Biochemist: The target is the putative DNA-binding transcriptional regulator AlpA from Nocardiopsaceae, and the binder is a nanobody. Numbers run sequentially along each chain.
Target sequence: MNSATVPRVLDSGQEHTVPQPRHMQSLWSVQDAAAFLGLPVKTPYQWRYLETGPPSHRIGRHIRYDPAEVHSWVLQQP
Starting binder: QVQLQESGGGLVQPGGSLRLSCAASGDVSSINAIGWYRQSPGKQRELVATIISTGRTNHVYSVKGRFTISRENAKNAWYLQMNSLKPEDTGVYYCHAVLRGLRQSWGQGTQVTVSS

Modelled complex:
């Protein structure tokens, strides 16, 4: 399937589904992202509120991070 | 600062194995995570595997079951065990450290060539 069917999640009138990054086998929790960055867990939560920091994804009620996207974000920091 | 030194690359036949090592020196206590990246000819550098300070690892799907990132507990060294190597694994492999304060450091890279 060329991802033409997204059967279970999204508010586009479809089932609740979330695309998974194609190249990484698992996503990080907020705790994992914080550990990777060497920061308190509250910091990634603050960044989301401020709409800054590494990209995050909402999967159901959970916030998840793609390790590759977080790595790329770090590479872009001064 | 942190300096990273890769080793263990080389020429290997398809199906073979290599173990890459990454040795860190300097302010090693500032390392939060280590990643292995590779750059194949004509392509952008891509993350292959990562290990964070808690010991959690992640691998890209294309190497799952074949590559394993690990860390030597008593040393400032990290490894990438590469099994069942394929020609598409050919490239320069880099060790990358994410440091406290969002600083980062790269190694010089080690060449891995998988060819018959």
């Amino acid at each position: 399937m060329n991802s033409a069917t997204v059967p279970r999640v999204l508010d586009s009138g479809q089932e609740h589904t979330v695309p998974q990054p194609r190249h990484m086998q698992s996503l990080w929790s907020v705790q994992d992202a914080a550990a990777f960055l060497g920061l308190p867990v509250k910091t990634p939560y603050q960044w989301r509120y401020l709409e800054t920091g590494p990209p995050s994804h909402r999967i159901g009620r959970h916030i998840r991070y793609d390790p590759a996207e977080v790595h790329s974000w770090v590479l872009q920091q001064p | 600062q942190v300096q990273l030194q890769e080793s263990g690359g080389g020429l290997v036949q398809p199906g073979g194995s290599l173990r890459l090592s990454c040795a860190a020196s300097g302010d090693v206590s500032s390392i939060n995570a280590i990643g292995w990246y590779r750059q194949s000819p004509g392509k952008q550098r891509e993350l292959v595997a990562t290990i964070i300070s808690t010991g959690r690892t992640n691998h890209v799907y294309s190497v799952k079951g074949r590559f394993t990132i690990s860390r030597e507990n008593a040393k400032n060294a990290w490894y990438l065990q590469m099994n069942s190597l394929k020609p598409e694994d050919t490239g320069v492999y880099y060790c990358h450290a994410v440091l406290r304060g969002l600083r980062q450091s790269w190694g010089q890279g080690t060449q891995v060539t998988v060819s018959s």
Every structure and every binding verdict here comes from computation, not from an experiment.
Round one is I52W+S53H, in CDR2. I52 packs on the target's W28, D32 and F36, while S53 only grazes its A35. Could you give me your verdict on the pair: a predicted help, a hindrance, or neither?

Structural biologist: A hindrance, by prediction, and a large one, so the template stays as it is. The model settles on no reliable placement for W52 or H53. Both side chains are much bigger than the ones they replace, so crowding is a plausible cause, but the pair can't say which edit matters more.

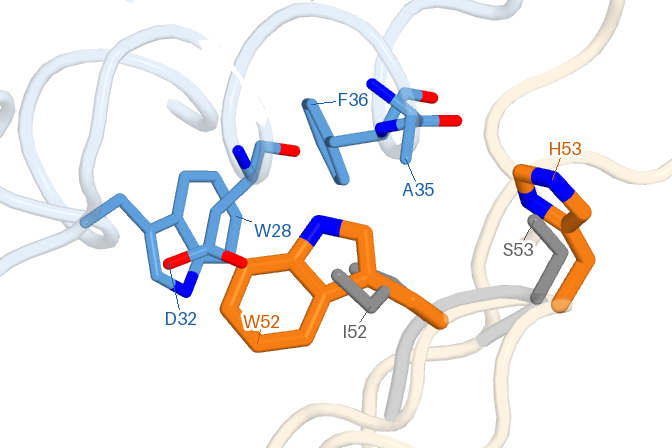
I52W+S53H laid onto the earlier design's pose, near target W28, D32, A35 and F36; old side chains are gray, new ones orange and target residues blue. Only one of the repeated predictions is pictured each time, with dashes for its possible hydrogen bonds; the discussion ignores those that don't recur across predictions.

Biochemist: Next, Q104Y in CDR3. Q104's side chain hydrogen-bonds to the backbone of the target's V74, and it packs on L75. True or false: with Q104Y, the binder is no longer predicted to bind as well as the template.

Structural biologist: True, it is predicted to bind less well, and the edit is dropped. Y104 has no dependable pose. Tyrosine is bulkier and lacks glutamine's amide, so it probably can't replace that backbone hydrogen bond.

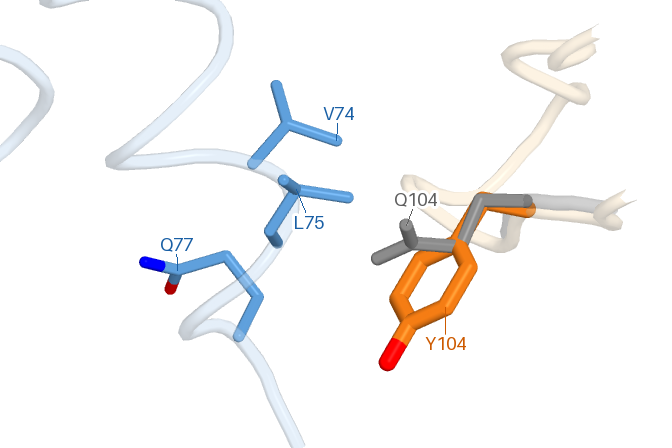
Q104Y beside target V74, L75 and Q77.

Biochemist: T54N, also in CDR2. T54 makes only slight contact with the target's A35. True or false: T54N strengthens predicted binding.

Structural biologist: False; predicted binding is essentially unchanged, and the template keeps T54. N54 does gain a hydrogen bond to the target's D32, but elsewhere the binder's V60 stops packing on H23. Perhaps the one offsets the other.

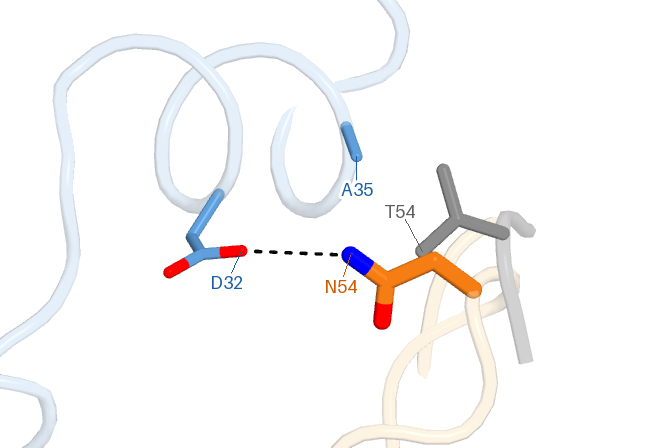
T54N beside target D32 and A35.

Biochemist: N32Q, in CDR1. N32's side chain hydrogen-bonds to the backbone of the target's L37. Would ordering N32Q give me a better binder than the template?

Structural biologist: No, a much worse one, according to the predictions. Q32 can't be placed with confidence. Glutamine carries the same amide on a longer chain, so the likely problem is length rather than polarity. N32 stays.

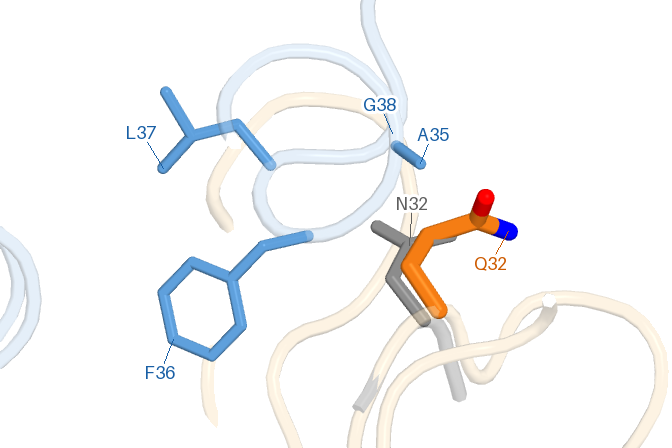
N32Q beside target A35, F36, L37 and G38.

Biochemist: The same position again, now paired with CDR3: N32Y+V98T. N32 has that bond to L37's backbone, and V98 packs on the target's F36 and V74. Say whether the pair raises predicted binding.

Structural biologist: It doesn't; it lowers it sharply, and neither edit is kept. Both new side chains lack a trustworthy pose. Tyrosine is far larger than asparagine, and threonine is more polar than valine against F36 and V74. Either could hurt, and this round can't separate them.

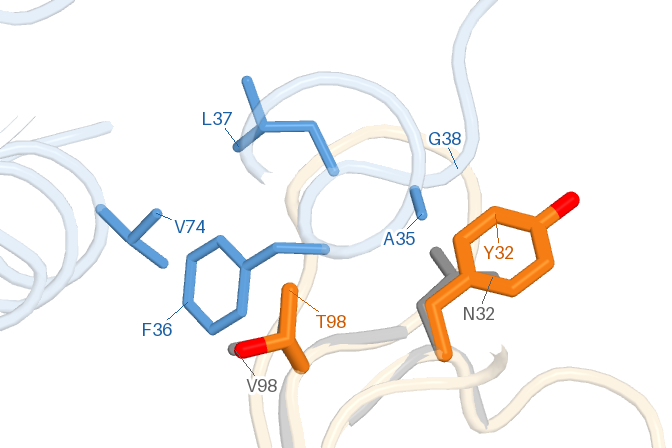
N32Y+V98T laid onto the earlier design's pose, near target A35, F36, L37, G38 and V74.

Biochemist: A33L, in CDR1. A33 is a small residue packed on the target's F36. What is your verdict: a predicted help, a hindrance, or neither?

Structural biologist: A hindrance, and the predicted loss is large. The modelling finds no convincing position for L33. Leucine is just as greasy as alanine, so the likelier fault is its extra size. The template keeps A33.

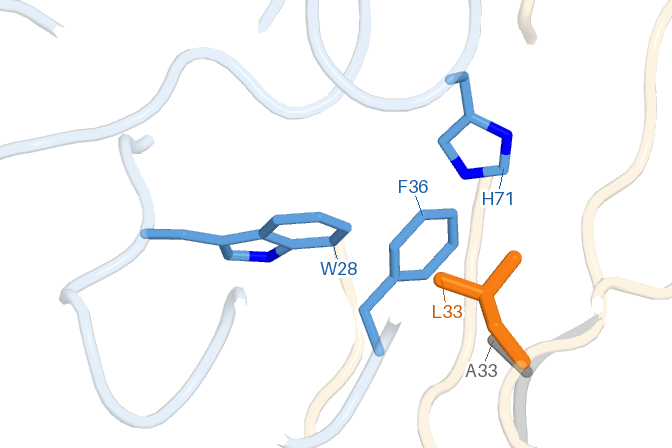
A33L laid onto the earlier design's pose, near target W28, F36 and H71.

Biochemist: L102E, in CDR3. L102 packs on the target's L37 and W73. True or false: with L102E, the binder is no longer predicted to bind as well as the template.

Structural biologist: True, and the predicted drop is large. E102 ends up without a reliable pose. Glutamate puts a negative charge where leucine met two hydrophobic side chains, which probably explains the loss. L102 remains.

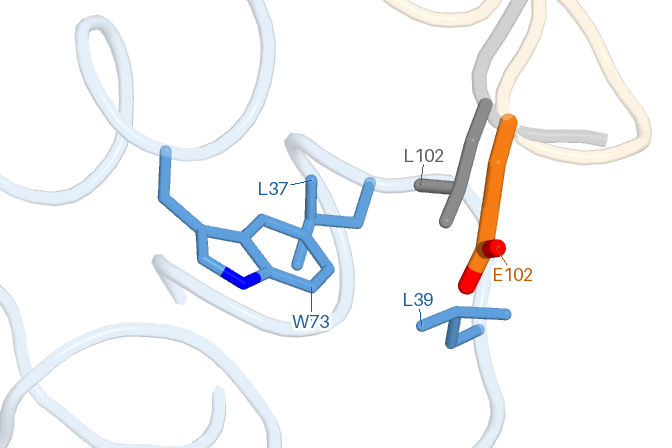
L102E beside target L37, L39 and W73.

Biochemist: R56Y, in CDR2. R56 packs on the target's D32 and forms a salt bridge with it. True or false: R56Y strengthens predicted binding.

Structural biologist: False; predicted binding gets weaker, and R56 stays in the template. Y56 can't be positioned with any certainty. The edit removes the positive charge and adds an aromatic ring, and this round alone can't tell which of those matters.

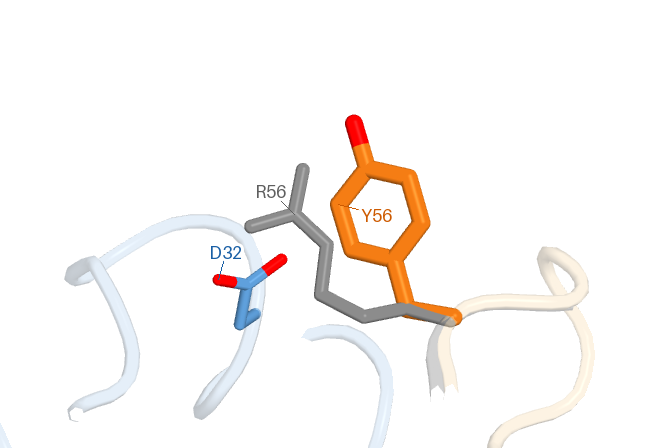
R56Y laid onto the earlier design's pose, near target D32.

Biochemist: H96F, in CDR3. H96 packs on the target's L75. Would ordering it give me a better binder than the template?

Structural biologist: No, a worse binder, by prediction, so H96 stays. F96 has no pose worth trusting. Phenylalanine should suit a leucine neighbor, so the contacts don't explain the result; histidine's polarity may matter here.

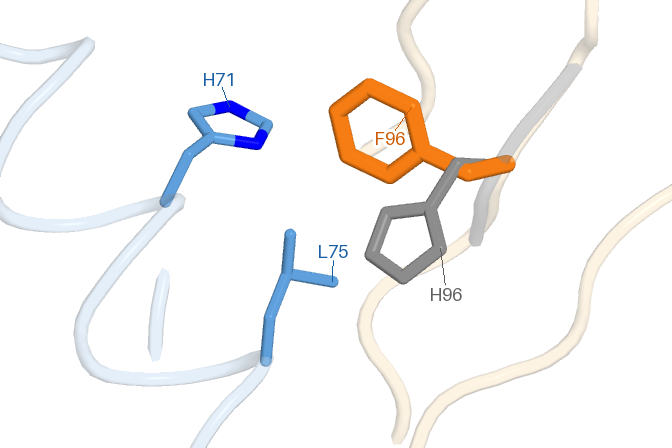
H96F laid onto the earlier design's pose, near target H71 and L75.

Biochemist: Back to position 102 with L102I. L102 still packs on the target's L37 and W73. Say whether L102I raises predicted binding.

Structural biologist: It does, and I102 joins the template. I102 packs on the target's W47, W73 and Q77, giving up L37, while the binder's V98 no longer packs on V74. Isoleucine keeps the greasy character but is shaped differently, and that shape probably suits the two tryptophans.

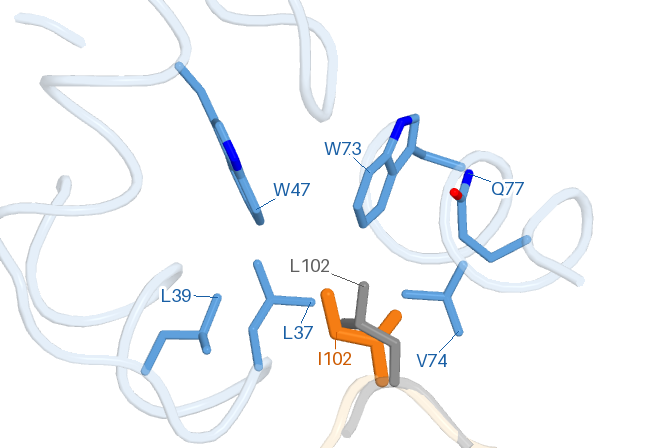
L102I beside target L37, L39, W47, W73, V74 and Q77.

Biochemist: On that new template, N58K in CDR2. N58 packs on the target's M24, W28 and P67, and hydrogen-bonds to S26, including its backbone, and to W28. Your verdict: a predicted help, a hindrance, or neither?

Structural biologist: A hindrance, and a severe one in the predictions. K58 gets no settled pose. Lysine is long and charged, a poor match for a patch made largely of M24, W28 and P67, which is the likely reason. N58 stays.

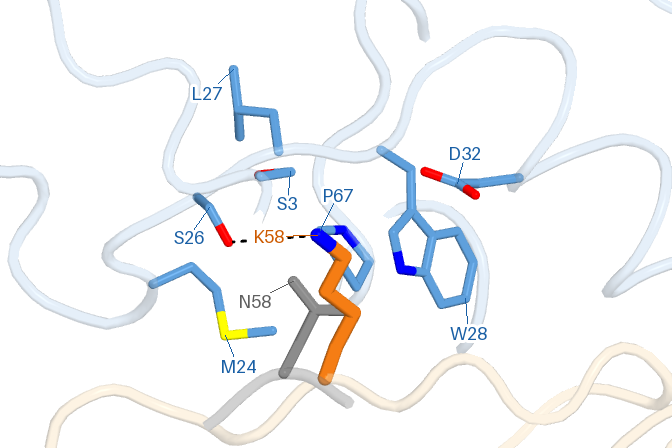
N58K beside target S3, M24, S26, L27, W28, D32 and P67.

Biochemist: I52S, in CDR2. I52 packs on the target's W28, D32 and F36. True or false: with I52S, the binder is no longer predicted to bind as well as the template.

Structural biologist: True, it is predicted to bind far less well. S52 has no confident placement. Serine is small and polar, so it probably can't fill isoleucine's space against W28 and F36. The template keeps I52.

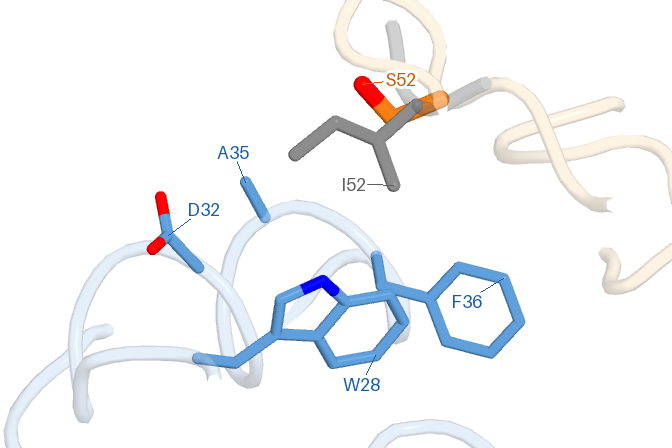
I52S beside target W28, D32, A35 and F36.

Biochemist: G35Y+H59T. G35, in CDR1, just brushes the target's H71. H59, in CDR2, pairs backbone to backbone with Q25. True or false: the pair strengthens predicted binding.

Structural biologist: False; predicted binding gets much weaker, and neither edit is adopted. Y35 and T59 both lack a clear pose. Going from glycine to tyrosine adds a great deal of bulk, which is my main suspicion, but the two edits were never tried apart.

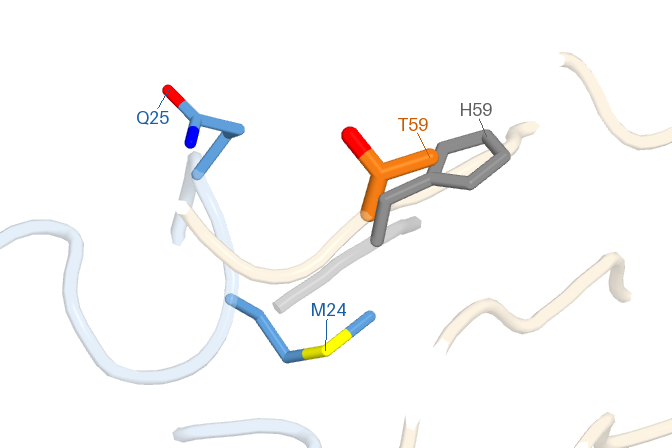
H59T beside target M24 and Q25.

Biochemist: V98I, in CDR3. In the current template V98 packs on the target's F36. Would ordering V98I give me a better binder?

Structural biologist: No, a worse binder is predicted, so V98 stays. This one does have a clear pose: I98 packs on F36 and V74, and I102 gains V74 but loses Q77. The contacts look no poorer overall, so they don't account for the drop.

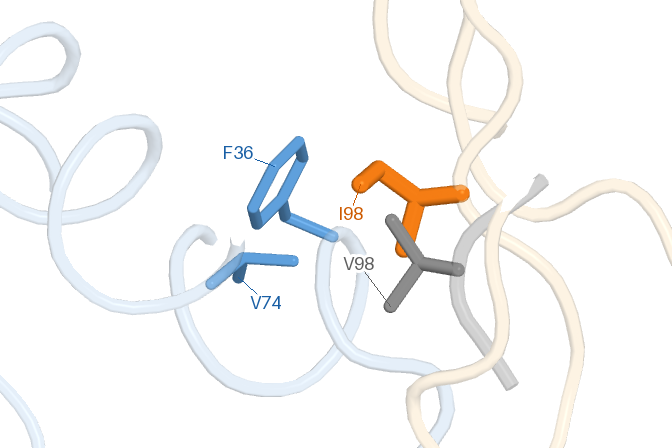
V98I beside target F36 and V74.

Biochemist: T50N+I52S, both in CDR2. T50 hydrogen-bonds to the target's H71 and packs on it; I52 packs on W28, D32 and F36. Say whether the pair raises predicted binding.

Structural biologist: It doesn't; it lowers it greatly, and the template is unchanged. Neither N50 nor S52 is placed reliably. I52S was already predicted to be very costly alone, so it may account for much of this, leaving T50N's share unknown.

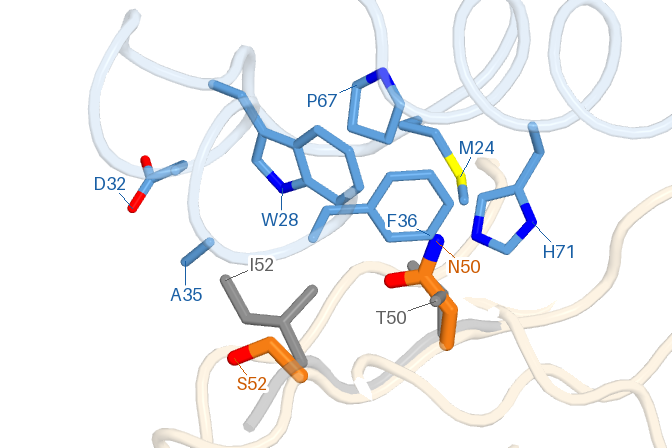
T50N+I52S laid onto the earlier design's pose, near target M24, W28, D32, A35, F36, P67 and H71.

Biochemist: R56V+L99I. R56, in CDR2, has its salt bridge with the target's D32, packs on D32 and W28, and hydrogen-bonds to S26 and the backbone of L27. L99, in CDR3, barely reaches L37. Your verdict: a predicted help, a hindrance, or neither?

Structural biologist: A help, by prediction, and both edits enter the template. V56 only skims W28 and D32, and I99 has no lasting contact. I52 now also packs on A35, while N58 loses its bond to S26's backbone. So the salt bridge looks dispensable, at least in this pairing, and the tyrosine's bulk may have been the trouble in R56Y. The gain can't be assigned to either edit.

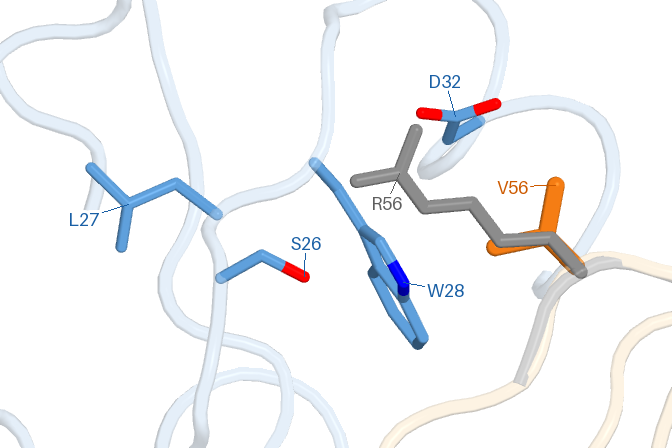
R56V beside target S26, L27, W28 and D32.

Biochemist: Position 58 again, with N58A. N58 hydrogen-bonds to the target's S26 and W28 and packs on W28 and P67. True or false: with N58A, the binder is no longer predicted to bind as well as the template.

Structural biologist: False; it is predicted to bind better, and A58 is carried forward. A58 itself packs only on P67. Around it, though, T50 now packs on W28, V56 packs on D32, and V60's backbone hydrogen-bonds to Q25. A small, nonpolar residue probably lets its neighbors sit closer, which outweighs the lost hydrogen bonds.

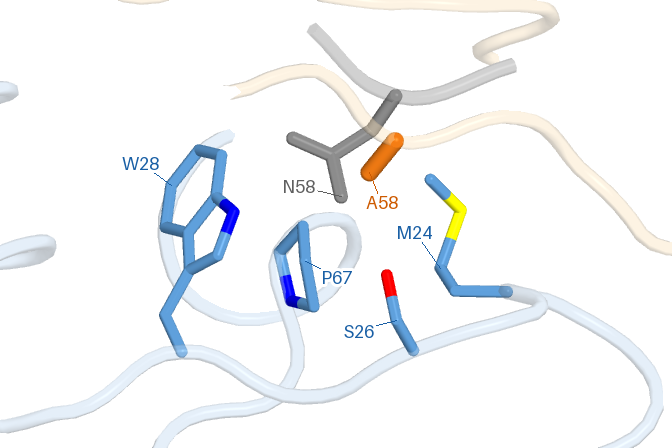
N58A beside target M24, S26, W28 and P67.

Biochemist: N32Q+I102T. In this template N32 only lightly touches the target's A35, F36, L37 and G38, while I102 packs on W47, W73 and Q77. True or false: the pair strengthens predicted binding.

Structural biologist: False; predicted binding gets far weaker, and the template stands. Q32 packs on L37 and G38, T102 keeps W73 and Q77 but loses W47, and A58 gains W28. Threonine is more polar than isoleucine, a likely handicap beside tryptophan, but the pair doesn't divide the blame.

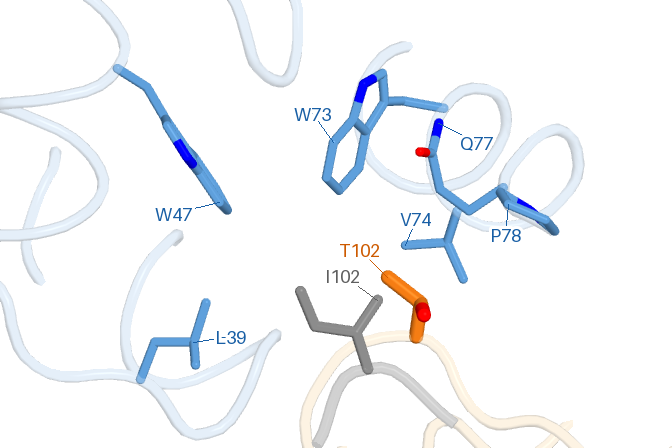
I102T beside target L39, W47, W73, V74, Q77 and P78.

Biochemist: Which design finishes as the best, and what does it carry?

Structural biologist: The template after N58A, which holds L102I, R56V, L99I and N58A. It is predicted to bind far better than the starting design.
Final binder: QVQLQESGGGLVQPGGSLRLSCAASGDVSSINAIGWYRQSPGKQRELVATIISTGVTAHVYSVKGRFTISRENAKNAWYLQMNSLKPEDTGVYYCHAVIRGIRQSWGQGTQVTVSS

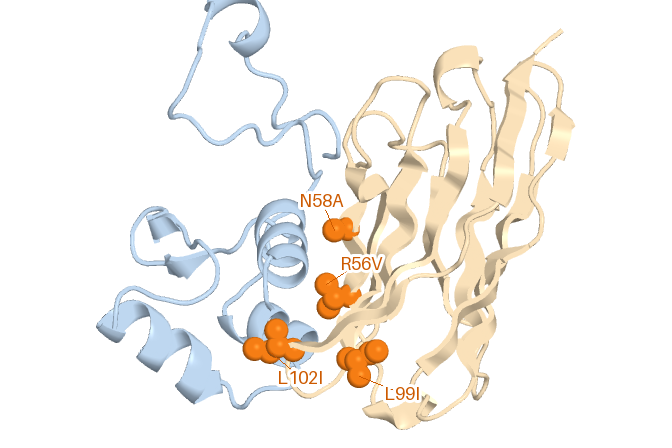
The whole final complex, with the target pale blue, the binder pale orange, and side chains that differ from the start shown as orange spheres.

Biochemist: So what does this target want from a binder?

Structural biologist: The predictions favor a snug, mostly greasy surface with a few well-placed polar contacts. At 52, keep isoleucine against the target's W28, D32, A35 and F36; serine costs a lot, and tryptophan did too, though alongside S53H. At 102, use a branched, nonpolar side chain for W47 and W73: isoleucine beats leucine, glutamate fails, and threonine fared badly in a pair.

Keep 33 small, since leucine is heavily penalized against F36. At 58, small and nonpolar is favored, and a long, charged lysine is not. At 56, valine is acceptable without the salt bridge, though it was tested only with L99I, while tyrosine is disfavored. Valine is the best choice tried at 98.

For polar contacts, keep Q104 for V74's backbone, H96 beside L75, and N32 near L37; every replacement tried at those positions was predicted to hurt, though two of the three at N32 came in pairs. T50 contacts H71 and W28, but its own importance was never isolated. Above all, avoid adding bulk or charge where the fit is already close, and don't count hydrogen bonds as a score: N58A lost some and was still predicted to improve binding.